Side-chain swaps in a minibinder against AmmeMemoRadiSam system protein B

The target was AmmeMemoRadiSam system protein B from Thermoprotei, or possibly a single domain of it. Its site was a patch of largely hydrophobic strands, bordered by helices and by loops carrying charged residues. The binder was a 91-residue miniprotein.

Target sequence: MLMLQTPETARDIADAIIKASEKLNRDYVFIASTDWTHYEPHEIAVKKDALALKMVSNIDPEGLFKVVREKNISTCGYGAVMALLYIARSLNVRAAEILKYATSGDVTGDKGAVVGYASVRIPLEG

Starting binder: GFPIRIKKYDFRNKRYIDLEVEDENPRNEAYIAVNHYIDERTGKVYPIPPNKILVVYKDEEEDGEPEVEILDFDELEEYVLERRRRERESQ

This is the structural model for those sequences.
């Protein structure tokens, strides 16, 4: 049975992760992995991914869910991303920093069908 | 500190795409990135599958190897849904 990547489930996963990490009493770094748009022209990927990454930078997991579905953004790992955004929200973090965006085309020169890549930093303590 | 670096590995061209996530003294932080965490102190590379969360626990010694764990979103989802059901039934 395939499970859907939904905000409700991502929020509950985030809560479980927070509880587990509090019990460990150790400093930690969380890293969620996802590519963004797959196999579209570079200019299309940049536009689509910018919409999704705006939601990420605003710590807006529901907005991310909506944009991915409404704009047909072909990312496969947005559930884990939403979970990290819920962790950030529960720790009262209100913004994330987009460190870099690139497509495979920026590296290879083939911009006809690219994959979007991004790195984002979310400070969980101040 | 405990520096971290995250890169995307391009399997087709067998090289890293430089998305340079570099933090000299990370604390409790989260990153959204791609494919690989690299521990620059040891050179060890940890793949991060899509829709998973990698947890890197810092050790207290600077030259110690960090503890790395992969959290599977699908497995966590099942656990959370079952816990939620049991809590409803016990109330």
């Amino acid at each position: 049975m395939l499970m859907l990547q939904t905000p409700e489930t991502a929020r509950d996963i985030a809560d479980a992760i927070i509880k587990a990490s509090e019990k460990l009493n150790r400093d930690y770094v969380f890293i969620a992995s996802t590519d963004w748009t797959h196999y579209e022209p570079h200019e299309i990927a940049v536009k689509k991914d910018a919409l999704a990454l705006k939601m990420v930078s605003n710590i807006d997991p529901e907005g991310l869910f909506k944009v991915v579905r409404e704009k047909n953004i072909s990312t496969c790992g947005y559930g884990a991303v939403m979970a990290l955004l819920y962790i950030a929200r529960s720790l009262n973090v209100r913004a994330a920093e987009i460190l870099k965006y690139a497509t495979s085309g920026d590296v290879t020169g083939d911009k006809g069908a690219v994959v979007g890549y991004a790195s984002v930093r979310i400070p969980l303590e101040g | 500190g405990f520096p971290i670096r995250i890169k995307k590995y391009d399997f087709r061209n067998k090289r890293y795409i430089d998305l340079e996530v570099e933090d000299e003294n990370p604390r409790n932080e989260a990153y959204i990135a791609v494919n690989h965490y690299i521990d620059e102190r040891t050179g060890k590379v940890y793949p991060i599958p899509p829709n998973k969360i990698l947890v890197v626990y810092k050790d207290e010694e600077e030259d110690g190897e960090p503890e790395v764990e992969i959290l599977d979103f699908d497995e966590l989802e099942e656990y959370v849904l079952e816990r939620r059901r049991r809590e409803r039934e016990s109330q």

All structures and binding outcomes here were predicted by computation, and none was measured. Each mutant was built from the best design so far, the incumbent, and compared with it. Swaps always refer to the binder.

N13L+P49K gave a predicted gain over the starting design. In a binder loop, Asn13 had only grazed the target's Thr108, whereas leucine packed against both Val107 and Thr108. Position 49, in another loop, hardly reached the target's Ser33 as either proline or lysine. Better nonpolar contact from the leucine was a plausible cause, though the swaps were not separated. Both were carried forward.

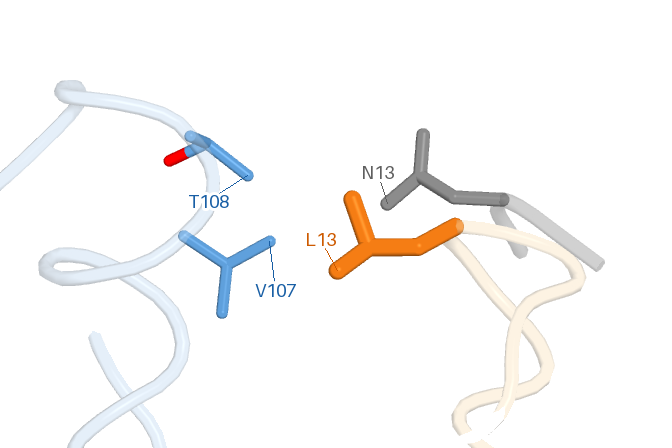
N13L beside target Val107 and Thr108, with the old side chain gray, the new one orange and the target's residues blue. Here and below, any dashes link polar atoms that lie close in one sampled model; a bond that most other predictions lack is treated as absent in the text.

E29V was computed to be favorable. The binder's Glu29, on a strand paired with the target's backbone, had formed a salt bridge with target Arg121. Valine kept the backbone hydrogen bonds and packed against the target's Val29 and Arg121. Branched side chains like valine's suit strands, and that preference plus the new packing apparently outweighed the lost salt bridge. This mutant became the incumbent.

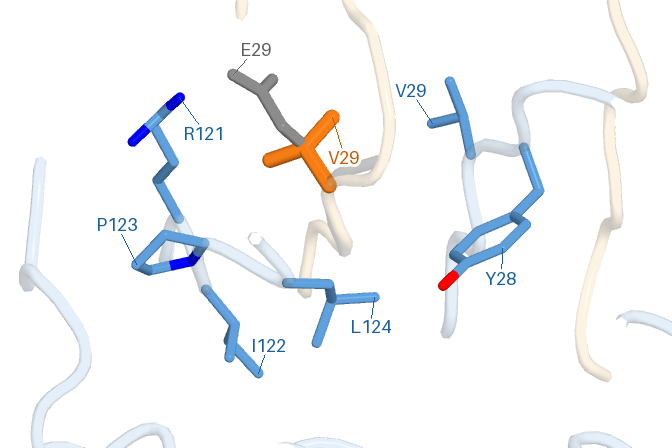
E29V among target Tyr28, Val29, Arg121 and Ile122.

L19N+A30W was expected to hurt. On one binder strand, Asn19 kept leucine's contacts with target Lys100 and Tyr117 and added hydrogen bonds to Ser119 and the Tyr117 backbone. On another, Ala30 had fitted against target Phe30, Ile122 and Leu124, and tryptophan reached further, to residues including Leu84, Ile87 and Leu91. Crowding by the large ring, or the cost of taking a polar amide out of water, may have outweighed the extra contacts. Neither swap was kept.

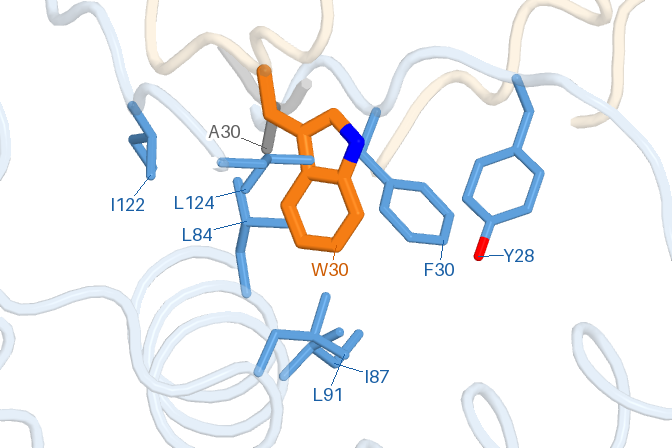
A30W with target Tyr28, Phe30, Leu84, Ile87, Leu91 and Leu124.

R15H+R27K left predicted binding about the same. The binder's strand residue Arg15 had only brushed target Val107, and histidine made no consistent contact. In a binder loop, Arg27 had packed against target Asp27 and formed a salt bridge with it, while lysine scarcely reached it. The contacts did not explain why losing that bridge had no apparent cost. The incumbent stayed.

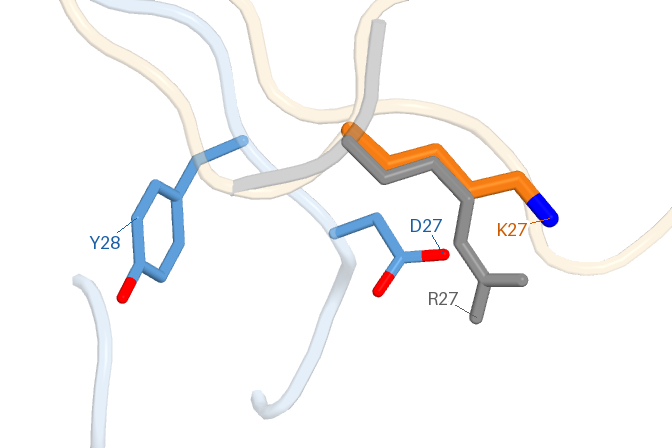
R27K near target Asp27 and Tyr28.

A predicted loss followed V21W+N35S. Both positions were on binder strands. Tryptophan packed against target Leu99 and Ser119, which valine had only skimmed, and Ser35 made a backbone hydrogen bond to target Ser33, which asparagine had hardly touched. The binder's Asp18 lost its salt bridge to target Lys100, but Asp23 gained one to Arg121, so the contacts offered no clear explanation. The pair was dropped.

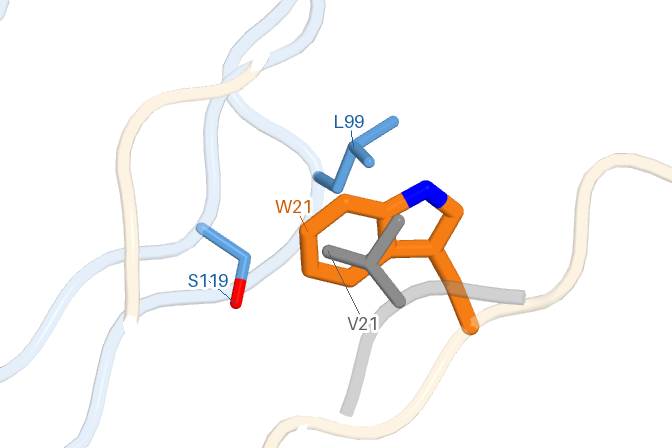
V21W beside target Leu99 and Ser119.

D23E+K58P was expected to help. The binder's strand residue Asp23 had made no consistent contact, while glutamate, one carbon longer, formed a salt bridge with target Arg121. That gave the arginine an acidic partner again after E29V. In a binder loop, Lys58 had made a backbone hydrogen bond with target Asp27, and proline instead packed against Asp27 and Tyr28, perhaps also stiffening the loop. Either swap could have been responsible, and both joined the incumbent.

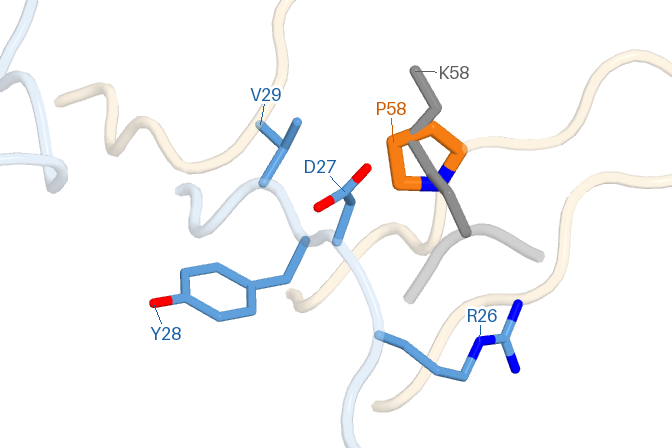
K58P with target Arg26, Asp27, Tyr28 and Val29.

I6T+L13I was computed to be unfavorable. Ile6, on the binder's first strand, had packed against target Ile31, and the smaller, more polar threonine lost that contact. Ile13 packed against target Ser104, Val107 and Thr108, improving on a leucine contact that was only slight in this incumbent. The lost hydrophobic packing at position 6 seemed the likelier cause, and the mutant was set aside.

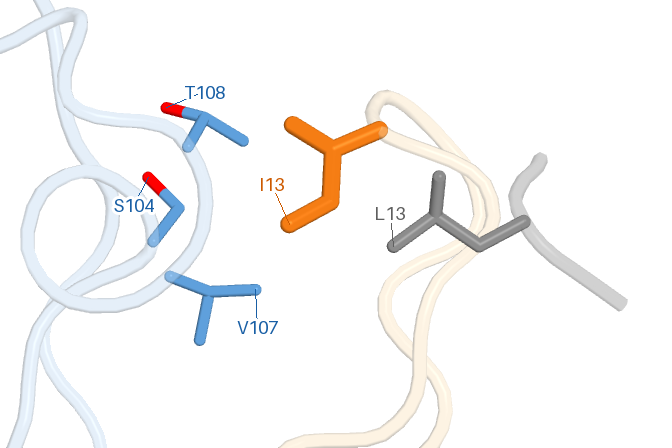
L13I near target Ser104, Val107 and Thr108, with the old binder overlaid on the new pose.

K8F+V34L brought a predicted loss. The binder's strand residue Lys8 had lain against target Tyr117, whereas phenylalanine contacted Ala118 and Ser119 instead. In a binder loop, Leu34 kept valine's contact with target Tyr117 and added Thr34 and Asp35. More nonpolar bulk may have been a poor match for this partly polar area, but neither swap was tested alone. The incumbent was unchanged.

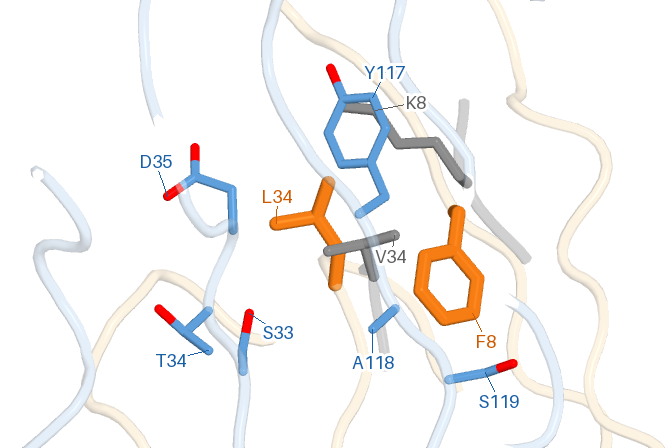
K8F+V34L with target Thr34, Asp35, Tyr117, Ala118 and Ser119.

R27K, this time alone, was expected to hurt. Lysine still packed against target Asp27 but lacked arginine's salt bridge, and no other contact changed. Arginine's longer reach and broad, hydrogen-bonding tip probably suited the carboxylate better. The same swap had been neutral alongside R15H in an earlier incumbent, so the preference seemed to depend on context. Arg27 stayed.

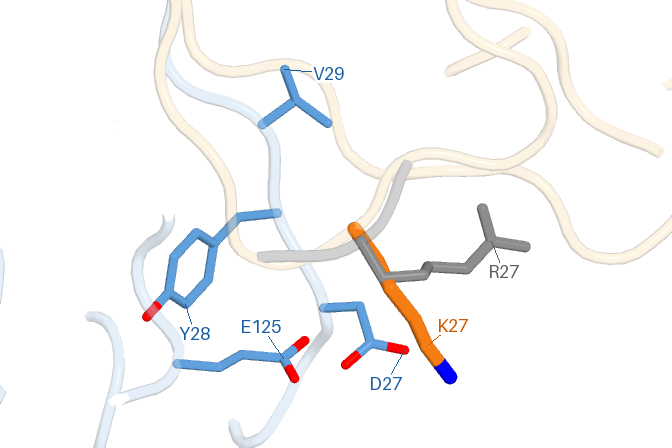
R27K near target Asp27, Tyr28, Val29 and Glu125.

With I6F+I53L came a large predicted loss. Phe6 packed against target Ile31 as isoleucine had. The binder's strand residue Ile53 had sat against target Phe30, Ala80 and Leu84, between strand and helix. Leucine kept only Leu84 of these and met Ile17 and Ala32 instead. Since leucine and isoleucine are the same size, shape may have mattered here, although the ring at position 6 could also have contributed. Both swaps were discarded.

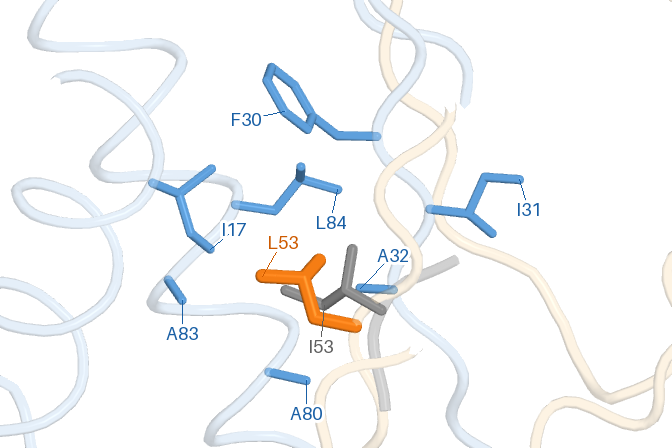
I53L among target Ile17, Phe30, Ala32, Ala80 and Leu84.

I17Y+N35Q was computed to be unfavorable. In a binder loop, Tyr17 preserved isoleucine's packing on target Val107 and Tyr117 and added Ser104, while Gln35 stayed as marginal to target Ser33 as asparagine had been. These local contacts did not account for the result. Elsewhere, the binder's Ala30 lost target Leu84 and its Ile53 lost target Phe30, hinting at a shifted fit. The incumbent held.

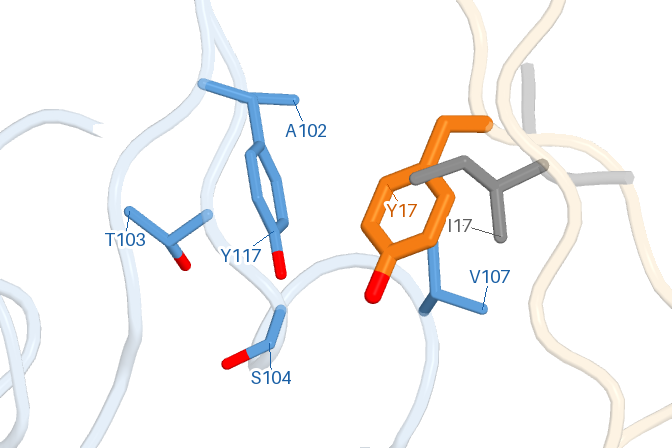
I17Y with target Ser104, Val107 and Tyr117.

L13K+R84Q was expected to hurt badly. Lys13 packed against target Thr108 but lost leucine's light touch on Val107. On the binder's helix, Arg84 had packed against target Asp12 and formed a salt bridge with it, and neutral glutamine made no lasting contact. Losing that charge pair was a reasonable explanation, though the new charge at position 13 could not be excluded. Neither was carried forward.

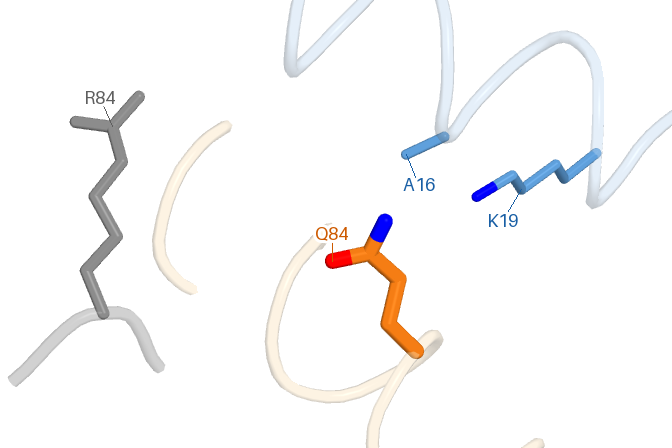
R84Q near target Ala16 and Lys19, with the old binder overlaid on the new pose.

V55Y+F73M was computed to be strongly unfavorable. The binder's strand residue Val55 had packed against target Phe30. Tyrosine kept that contact, reached Tyr28 and hydrogen-bonded to Ser21. On the binder's helix, Phe73 had covered target Ile13, Gly79 and Ala80, while methionine gave up Gly79 and picked up Leu2. A flat ring can lie closely over glycine and alanine, so a flexible chain may have covered them less well, and the tyrosine may have been too bulky. The pair was rejected.

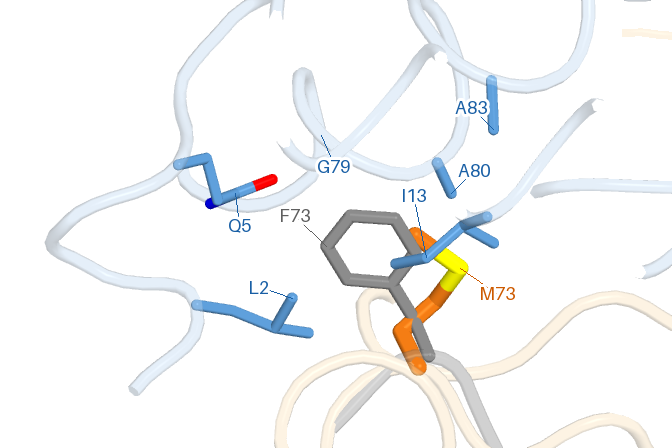
F73M with target Leu2, Ile13, Gly79 and Ala80.

V21W+D74E produced a large predicted loss. Trp21 packed against target Leu99, which valine already did in this incumbent. On the binder's helix, Glu74 reached target Met3, where aspartate had had no regular partner. These contacts did little to explain so large a drop. Both mutants containing Trp21 had lost, which cast suspicion on its bulk without isolating it. The incumbent remained.

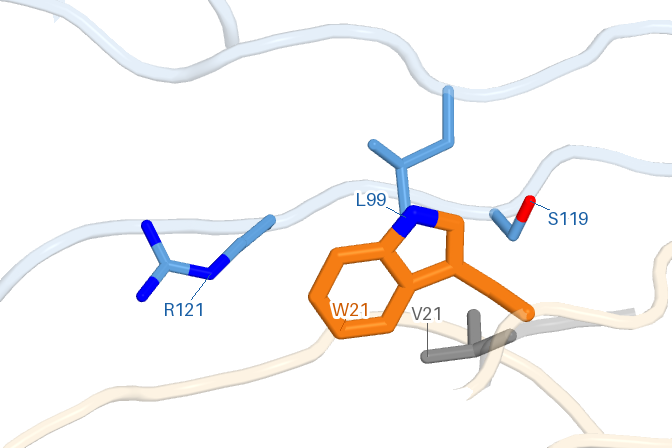
V21W near target Leu99, Ser119 and Arg121.

L19V on its own was expected to hurt. The binder's Leu19 had packed against target Lys100 and Tyr117, and the shorter valine made no stable contact. Leucine probably supplied the reach to meet the lysine's carbon chain and the tyrosine ring. Asparagine had reached both in an earlier losing pair, so nonpolar character may have mattered too. Leucine was retained.

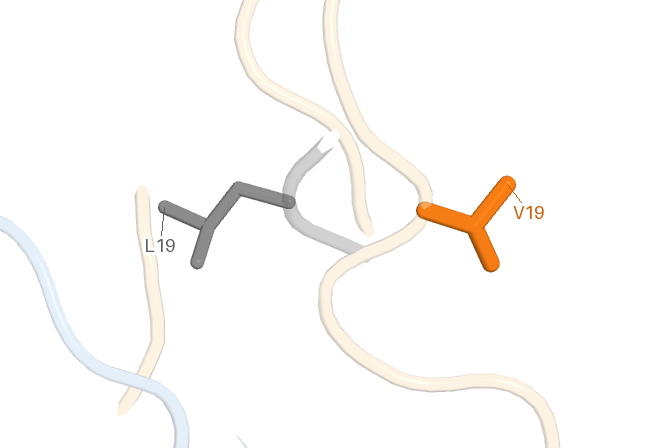
L19V with the old binder overlaid on the new pose and no target residue close enough to be drawn.

I53V+Y57L was computed to be very unfavorable. Val53 kept target Phe30 and gained Ala32, but no longer reached the helix residues Ala80 and Leu84. In a binder loop, Leu57 kept tyrosine's contacts with target Arg26 and Tyr28 and added a backbone hydrogen bond to Arg26, but lost Leu24. Both smaller side chains probably left hydrophobic surface less well covered, and neither was kept.

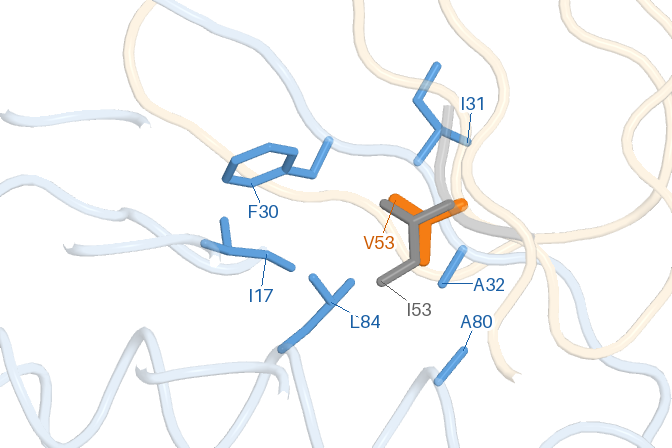
I53V among target Phe30, Ala32, Ala80 and Leu84.

E77Q+V80D, both on the binder's helix, gave a predicted loss. Gln77 kept glutamate's contact with target Thr9, added Met3 and hydrogen-bonded to the Leu4 backbone. Val80 had packed against target Asp12 and Ile13, whereas aspartate lost Ile13 and put a negative charge next to Asp12. Repulsion and lost packing were the likely causes, and the incumbent stood.

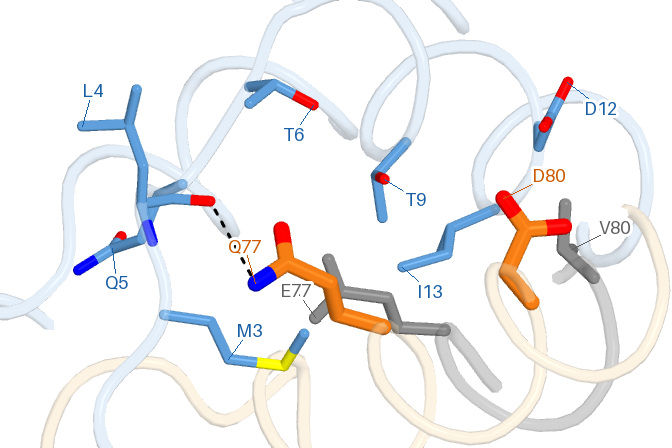
E77Q+V80D with target Met3, Leu4, Thr9, Asp12 and Ile13.

The best design overall carried N13L+E29V+D23E+P49K+K58P. It showed a large predicted gain over the start, and its interface was modelled with confidence.

Final binder: GFPIRIKKYDFRLKRYIDLEVEEENPRNVAYIAVNHYIDERTGKVYPIKPNKILVVYPDEEEDGEPEVEILDFDELEEYVLERRRRERESQ

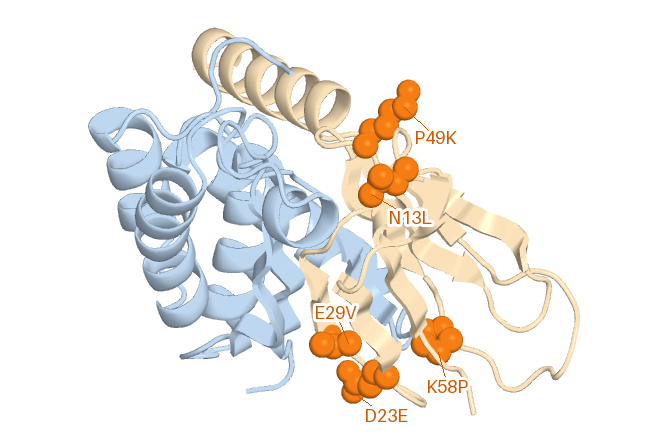
The whole final complex, with the target pale blue, the binder pale orange and the side chains that differ from the start as orange spheres.

The predictions favored a binder whose strands at positions 29 to 32 and 54 to 56 paired with the target's backbone, with closely fitted hydrophobic side chains around them. Single swaps supported valine over glutamate at binder position 29, leucine over valine at 19 and, in the final background, arginine over lysine at 27, facing target Asp27. Paired swaps suggested, less firmly, keeping the binder's Ala30 and Val55 compact near target Phe30, Ile53 against Ala80 and Leu84, Ile6 against Ile31, Phe73 over Gly79 and Ala80, and Tyr57 against Leu24. The binder's Leu13 and Pro58 also arrived in favorable pairs.

Around that core, the predictions favored complementary charges, with binder Glu23 facing target Arg121 and binder Arg84 facing target Asp12. They argued against an acid at binder position 80, tryptophan at 21 or 30, and either replacement tried for Ile53. Several mutants added contacts and still lost, so matching shape and charge appeared to matter more than touching more of the target.